Minibinder design against a YiiD C-terminal domain-containing protein from Actinomycetota

Target sequence: MENMPTQVPMVGTLNIEYLELNADHALLRMPDQPEYHNHIGGIHAGAMFTLAETASGAIVLAEFGDKFDRVVPLAVQATIRYLKVAMGPLTAEATMNATVDEVLADLESGTRPEFTVDVAIRDESGTQTGAMTIIWTLKRLKK

Starting binder sequence: GPLTAEEIAQAMEAFAFMQYAAQRANEDDDDDDEVESDMPPSMREMMARMLREFHRRVREQRRQ

Modelled complex:
Amino acid sequence: MENMPTQVPMVGTLNIEYLELNADHALLRMPDQPEYHNHIGGIHAGAMFTLAETASGAIVLAEFGDKFDRVVPLAVQATIRYLKVAMGPLTAEATMNATVDEVLADLESGTRPEFTVDVAIRDESGTQTGAMTIIWTLKRLKK
Amino acid sequence: GPLTAEEIAQAMEAFAFMQYAAQRANEDDDDDDEVESDMPPSMREMMARMLREFHRRVREQRRQ
Repeated sequence: MENMPTQVPMVGTLNIEYLELNADHALLRMPDQPEYHNHIGGIHAGAMFTLAETASGAIVLAEFGDKFDRVVPLAVQATIRYLKVAMGPLTAEATMNATVDEVLADLESGTRPEFTVDVAIRDESGTQTGAMTIIWTLKRLKK
Repeated sequence: GPLTAEEIAQAMEAFAFMQYAAQRANEDDDDDDEVESDMPPSMREMMARMLREFHRRVREQRRQ
């Protein structure tokens, strides 16, 4: 038998909730569950990374969703800073640092566009516990 | 009406699949700004149409 094929999507395993998705931002929540805890009762760094990465994908989807017949966004690099021990439910808010029109203009000029998404991770008190910056590119789909 | 969490999750799954299909088809070609898709054309067209409708509904959401 091959390796277990169930790479269960971390989004479902972490019970990540989509609170708000519009042109301005993506806002997601991860509830606190014992399964995410590190040895001191805080949220595991990997769960925080997954939450932020998912938020980044959500705003890119929201911004480029009507372009997927011609282009595909691909993540290039993610950098996360763990600012404070994260306790309890967390939210992640993602915003895109460029407009769709700016990115498409770069693509049409013959350059390989890159754009960033910033994600702020906060606890219930509003304290920021993490920050991620993700670099995305945009590639044309061949017919 | 407002987008449901289930609708957003479905759109995110379609997005992830399109990225995966593009990456698989072009694993060794970093220099090209165009990529093939490993997804059948009819499936790709169906997903793109679904995501266009999703995007339209996203744009209708209240801005903050």

The site centres on a target helix (Gly57 to Glu63), flanked by strand residues Tyr18, Leu21 and Val72 to Leu74 and a loop carrying Asp66, Phe68 and Asp69. The 64-residue binder lays two helices across it, while the acidic loop between them runs along target Lys139 to Lys142. All structures and binding outcomes here are computed, not measured. Substitutions are always in the binder, and each variant is compared with the baseline, the best design up to that point.

1. A5S/H55Y is predicted to be beneficial. In the first helix, Ala5 only grazes target Tyr18, whereas serine packs against it and hydrogen-bonds to its backbone. In the second helix, Tyr55 keeps the histidine's contacts with target Gly65 and Asp66 and also reaches Ala62. Either could account for the gain, and both enter the baseline.

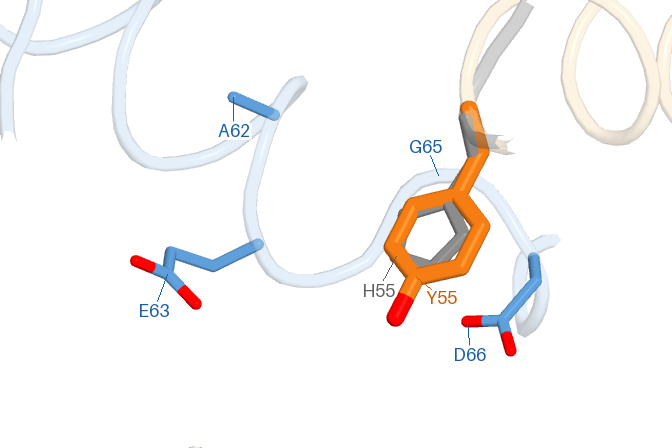
H55Y beside target Ala62, Glu63, Gly65 and Asp66, with the old side chain gray, the new one orange and target residues blue. Only one of the repeated predictions is pictured each time, with dashes for its possible hydrogen bonds; the text follows the consensus of the predictions, so the two can differ.

2. E6R/F54W is predicted to be strongly deleterious. Position 6 makes no lasting target contact in either form. Trp54 keeps phenylalanine's packing on target Leu21 and Leu61 and adds Ala62, but binder Val58 loses Leu21. The larger ring may crowd its neighbour, although an indirect effect of Arg6 cannot be excluded.

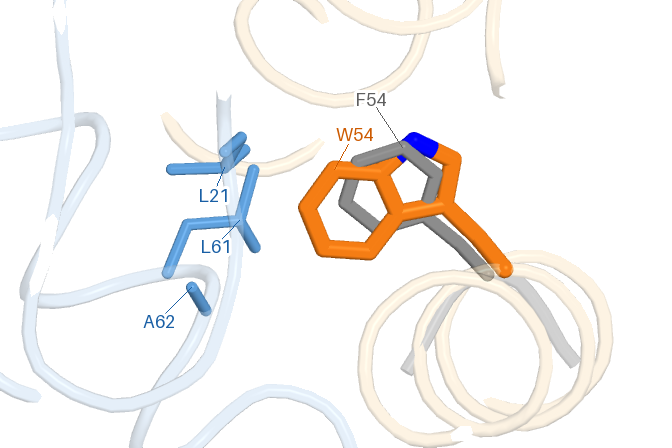
F54W with target Leu21, Leu61 and Ala62.

3. For S5K/E6W/F15W, the prediction is strongly deleterious. Lys5 gives up serine's hydrogen bond to target Tyr18, and Trp6 stays off the target. Trp15 meets the same largely hydrophobic pocket as Phe15 (target Gly57, Val60, Leu61, Phe68, Pro73 and Trp136), yet nearby binder Gln19 loses its hold on Pro73 and Leu74, perhaps displaced by the extra bulk.

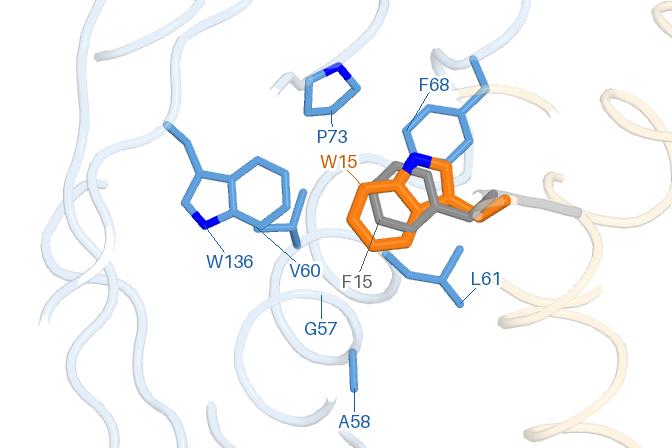
F15W among target Gly57, Val60, Leu61, Phe68, Pro73 and Trp136.

4. F15L/A48S/Y55E is predicted to be strongly deleterious. Leu15 no longer reaches target Gly57, Val60 or Trp136, and Glu55 puts a negative charge beside target Asp66. Ser48 packs on target Asp69 as alanine does. An underfilled pocket and charge repulsion are both plausible causes.

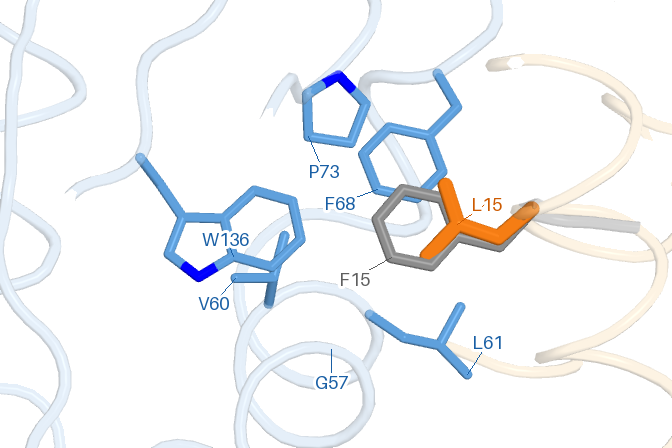
F15L with target Gly57, Val60, Leu61, Phe68, Pro73 and Trp136.

5. Q19R/V35I/Y55H comes out neutral in the prediction, so the baseline stands. Arg19 trades a hydrogen bond to the backbone of target Pro73 for packing on Pro73 and Trp136. In the loop, Ile35 preserves the backbone pairing with target Arg140 and Lys142 and adds contact with Val72. His55 hydrogen-bonds to the backbone of target Ala62, where tyrosine packs.

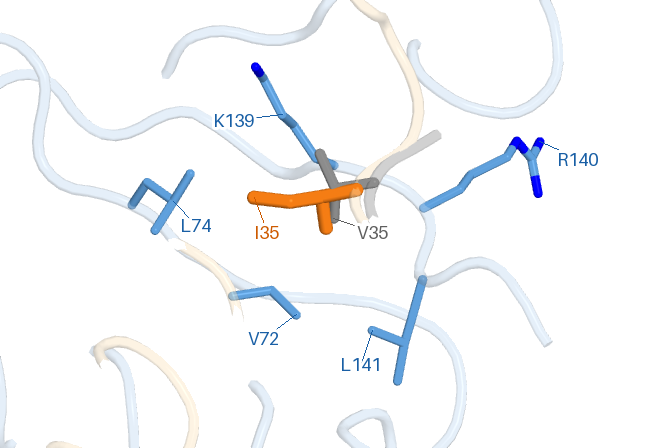
V35I near target Val72, Lys139, Arg140 and Leu141.

6. D32A/R52A/Y55H is also predicted to be neutral and is not kept. The backbone hydrogen bond from loop position 32 moves from target Arg112 to Lys139. Ala52 loses arginine's salt bridge to target Asp69 but makes a backbone hydrogen bond with Gly65, and His55 lacks tyrosine's contact with Ala62. Neither that salt bridge nor tyrosine at 55 appears essential.

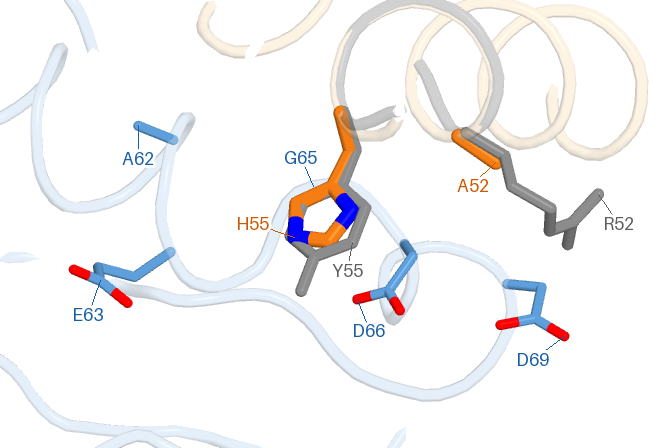
Y55H and R52A with target Ala62, Gly65, Asp66 and Asp69.

7. Q10K/Q19G/Q23L is predicted to be deleterious. Position 10 loses only a faint contact with target Thr6, and Leu23 packs on target Leu74 as glutamine does. Gly19 gives up the hydrogen bond to target Pro73 and most contact with Leu74. Lost packing and glycine's weak helix propensity make it the likeliest cause.

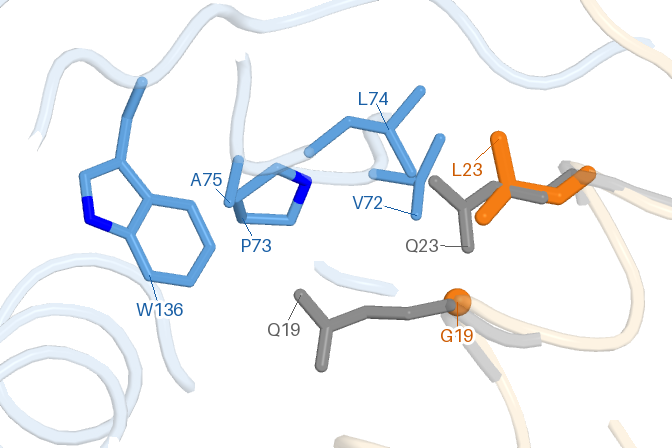
Q19G and Q23L near target Val72, Pro73, Leu74 and Trp136.

8. The prediction for F15V/Y55R is strongly deleterious. Arg55 looks well matched, with a salt bridge to target Asp66 and hydrogen bonds to the backbone of Ala62 and Glu63. Val15, however, retains only target Phe68 from the pocket, and binder Gln19 and Gln23 stop packing on target Leu74. The emptied pocket probably outweighs any polar gain.

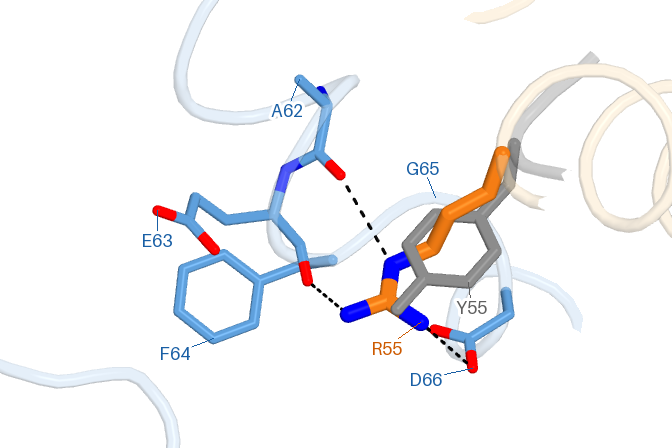
Y55R with target Ala62, Glu63, Gly65 and Asp66.

9. S5A/Y55H/R63Q is predicted to be deleterious. It reverses the first variant's substitutions, losing the hydrogen bond to target Tyr18 and the packing of position 55 on Ala62. Gln63 drops arginine's marginal contacts around target Asn22. Since His55 is tolerated in variants 5 and 6, losing Ser5 is the more likely cause, though R63Q is not tested separately.

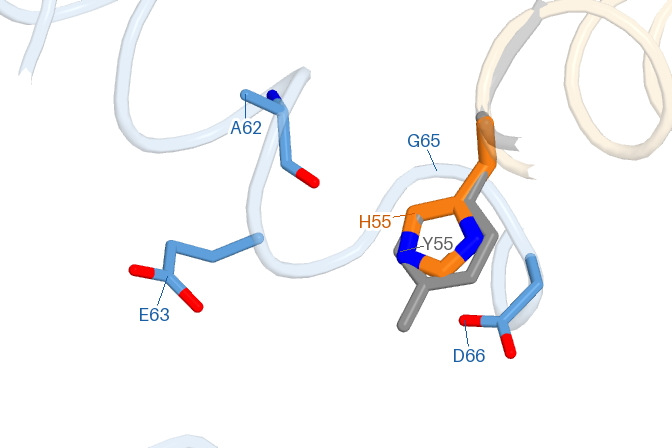
Y55H beside target Ala62, Gly65 and Asp66.

10. I8Q/A11E is predicted to be strongly deleterious. In the baseline, Ile8 packs on target Tyr18 and Leu21, and Ala11 lies just within reach of Leu61. The variant cannot be placed reliably on the target, so its contacts are unknown. Polar and charged side chains presumably suit this hydrophobic surface poorly.

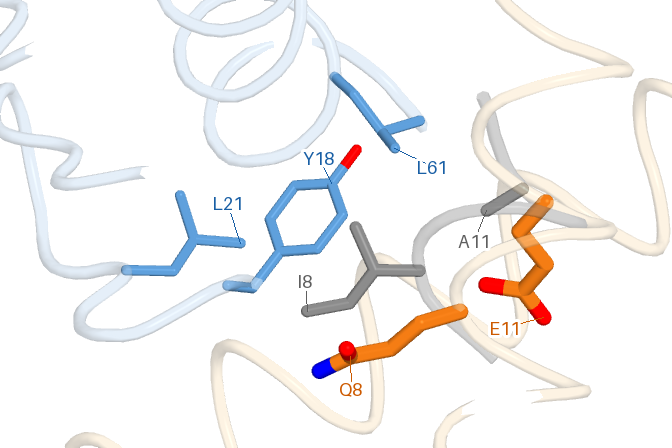
I8Q and A11E with target Tyr18, Leu21 and Leu61.

11. I8W/F15L/Q64L is likewise predicted to be strongly deleterious. Trp8 extends beyond isoleucine's contacts to target Ala58 and Leu61, but binder Ser5 and Ala9 lose their packing on target Tyr18, and Phe54 loses Leu21. Leu15 holds only target Phe68 and Pro73, and the terminal Leu64 loses contact with target Glu20. Extra bulk at 8 apparently cannot make up for a smaller residue at 15, and may itself be disruptive.

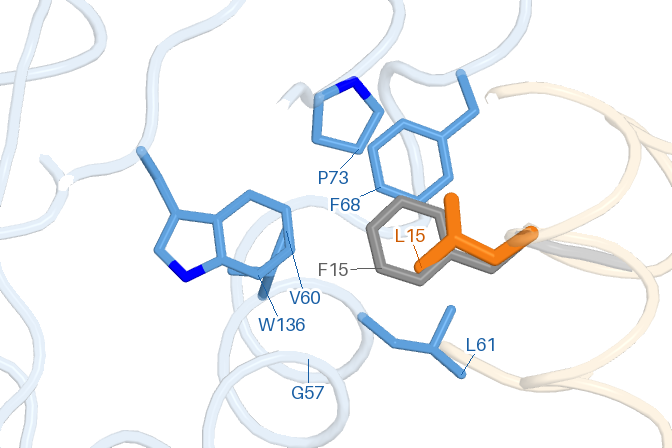
F15L among target Gly57, Val60, Leu61, Phe68, Pro73 and Trp136.

12. G1S/N26Q/S37M is predicted to be beneficial. Position 1 stays clear of the target. Gln26, longer than asparagine, gains a hydrogen bond to target Lys139, and Met37 packs on Leu141, which serine only brushes. Binder Asp29 and Asp32 also form salt bridges with target Lys142, while Gln19 exchanges its hydrogen bond to target Pro73 for packing on Trp136. Better anchoring around the loop may explain the gain, and all three substitutions join the baseline.

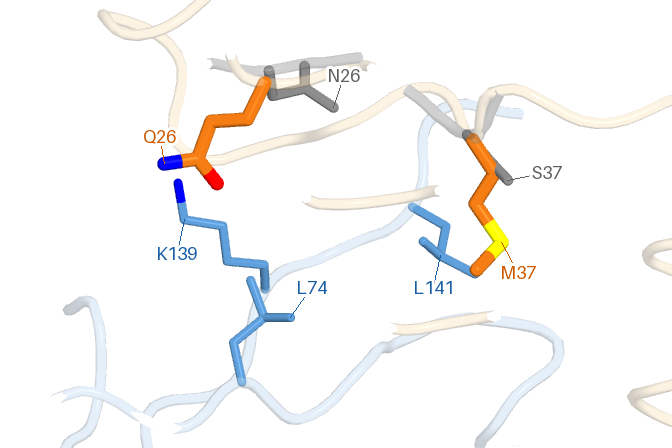
S37M and N26Q with target Leu74, Lys139 and Leu141.

13. A9S/L51Y is predicted to be deleterious. Ser9 packs on target Tyr18 like alanine. Tyr51 adds target Leu61 and Gly65 to leucine's contact with Phe68, but binder Arg44 loses its contacts with target Asp69 and Leu141, and Arg52 stops packing on Asp66. The ring may nudge the second helix out of place.

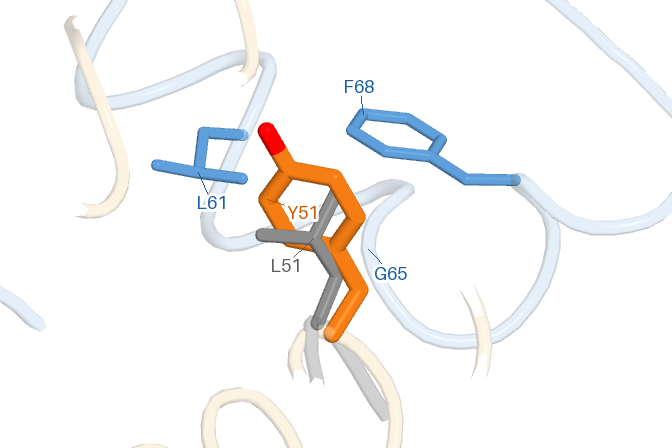
L51Y with target Leu61, Gly65 and Phe68.

14. For F17R/M18L, the predicted effect is neutral, leaving the baseline unchanged. Arg17 loses most of phenylalanine's contact with target Pro5, while Leu18 takes over methionine's packing on Phe68. The contact with the target's N-terminal segment seems dispensable.

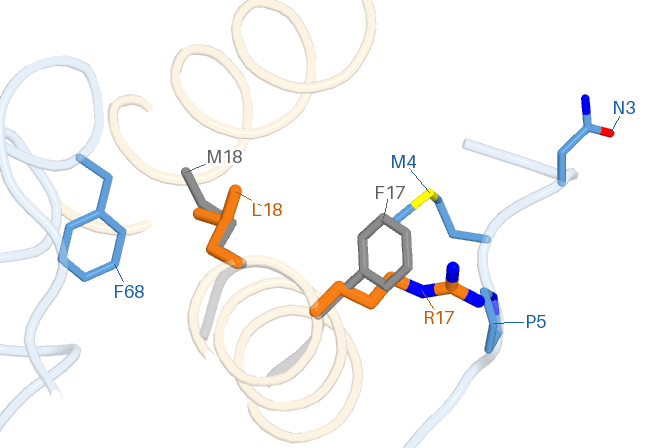
M18L and F17R near target Met4, Pro5 and Phe68.

15. V35I/E36D is predicted to be neutral and is not adopted. Ile35 adds packing on target Lys139 and Leu141 and keeps the backbone hydrogen bonds to Arg140 and Lys142. Asp36 lies against target Lys142 as glutamate does. These conservative changes plausibly matter little because the pairing uses main-chain atoms.

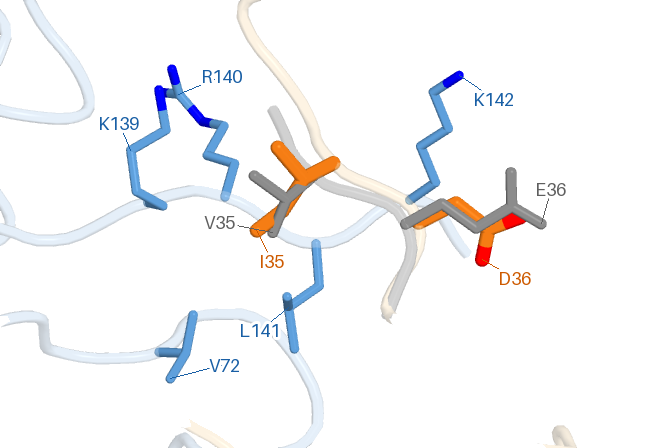
V35I and E36D along target Lys139, Arg140, Leu141 and Lys142.

16. L51M/R52G is predicted to be deleterious. Met51 keeps leucine's contact with target Phe68 and adds Gly65. Gly52 makes a backbone hydrogen bond with target Gly65 but loses both the Asp69 salt bridge and the packing on Asp66. Alanine at 52 is tolerated without that bridge, so lost packing, a more flexible helix or the methionine are likelier explanations.

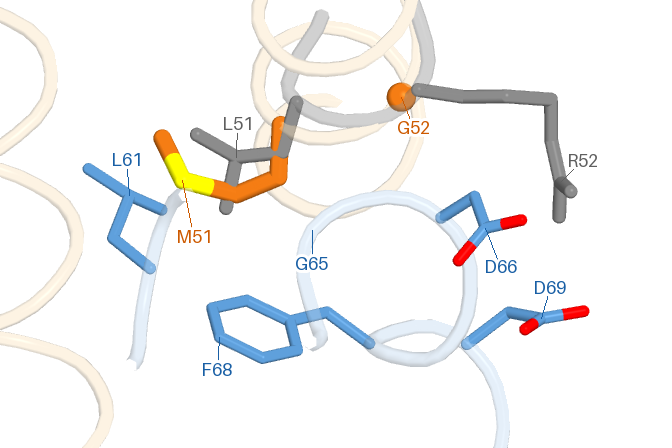
L51M and R52G with target Gly65, Asp66, Phe68 and Asp69.

17. With F17W/R52K, the prediction is neutral and the baseline stays. Trp17 leaves target Pro5 and only skims Met4. Lys52 keeps the packing on target Asp66 without the salt bridge to Asp69, again suggesting that this bridge contributes little.

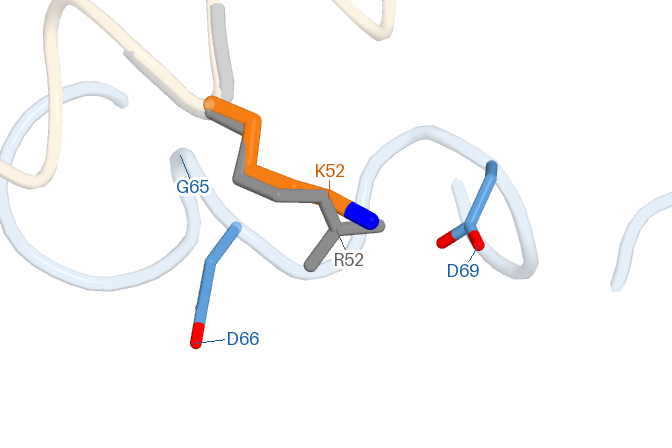
R52K near target Gly65, Asp66 and Asp69.

18. A9Y/E36W is predicted to be deleterious. Tyr9 adds target Val11 to alanine's contact with Tyr18, but binder Ser5 stops packing on that ring. Trp36 lies on target Lys142 and Lys143 without glutamate's complementary charge, and binder Asp32 loses its salt bridge to Lys142. Either large aromatic could be disturbing its neighbours.

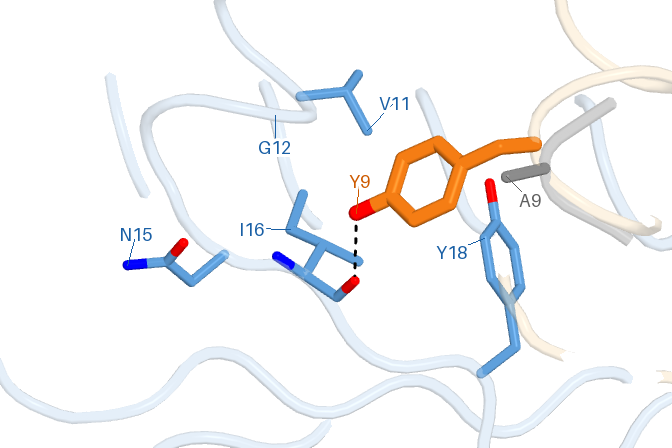
A9Y with target Val11, Gly12, Ile16 and Tyr18.

The best design overall is variant 12, which carries G1S/A5S/N26Q/S37M/H55Y. It is predicted to bind better than the starting design, and its interface is modelled with confidence.

Final binder sequence: SPLTSEEIAQAMEAFAFMQYAAQRAQEDDDDDDEVEMDMPPSMREMMARMLREFYRRVREQRRQ

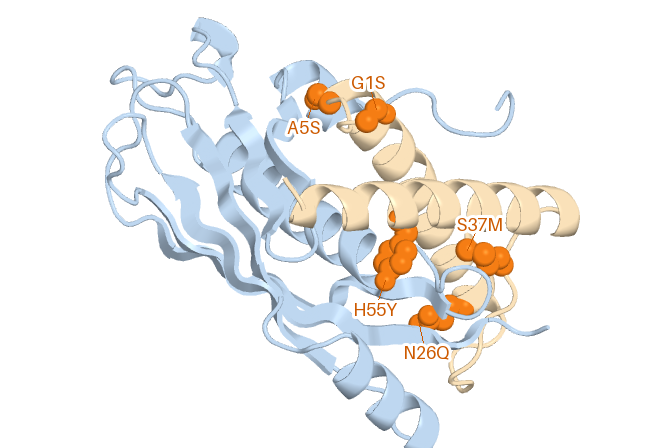
The final complex, with the target pale blue, the binder pale orange and side chains that differ from the start as orange spheres.

The predictions favor a closely fitted hydrophobic core, although no substitution is tested alone. Binder Phe15 fills the pocket around target Val60, Leu61, Phe68, Pro73 and Trp136, and every variant with a smaller or larger residue there is predicted to be much worse. Binder Ile8, Met12, Leu51 and Phe54 complete the nonpolar face over target Tyr18, Leu21, Leu61 and Phe68.

Around this core, the predictions favor a small hydrogen-bonding residue at binder position 5, alanine at 9, and tyrosine or histidine at 55. Gln26, Met37, backbone pairing at 35 and an acidic loop suit target Lys139 to Lys142. Binder positions 17, 18, 19 and 52 accept some variation. The changes to avoid, each seen in variants predicted to be worse, are added bulk at 8, 9, 36, 51 or 54, polar residues at 8 and 11, glycine at helical positions 19 or 52, and a negative charge facing target Asp66.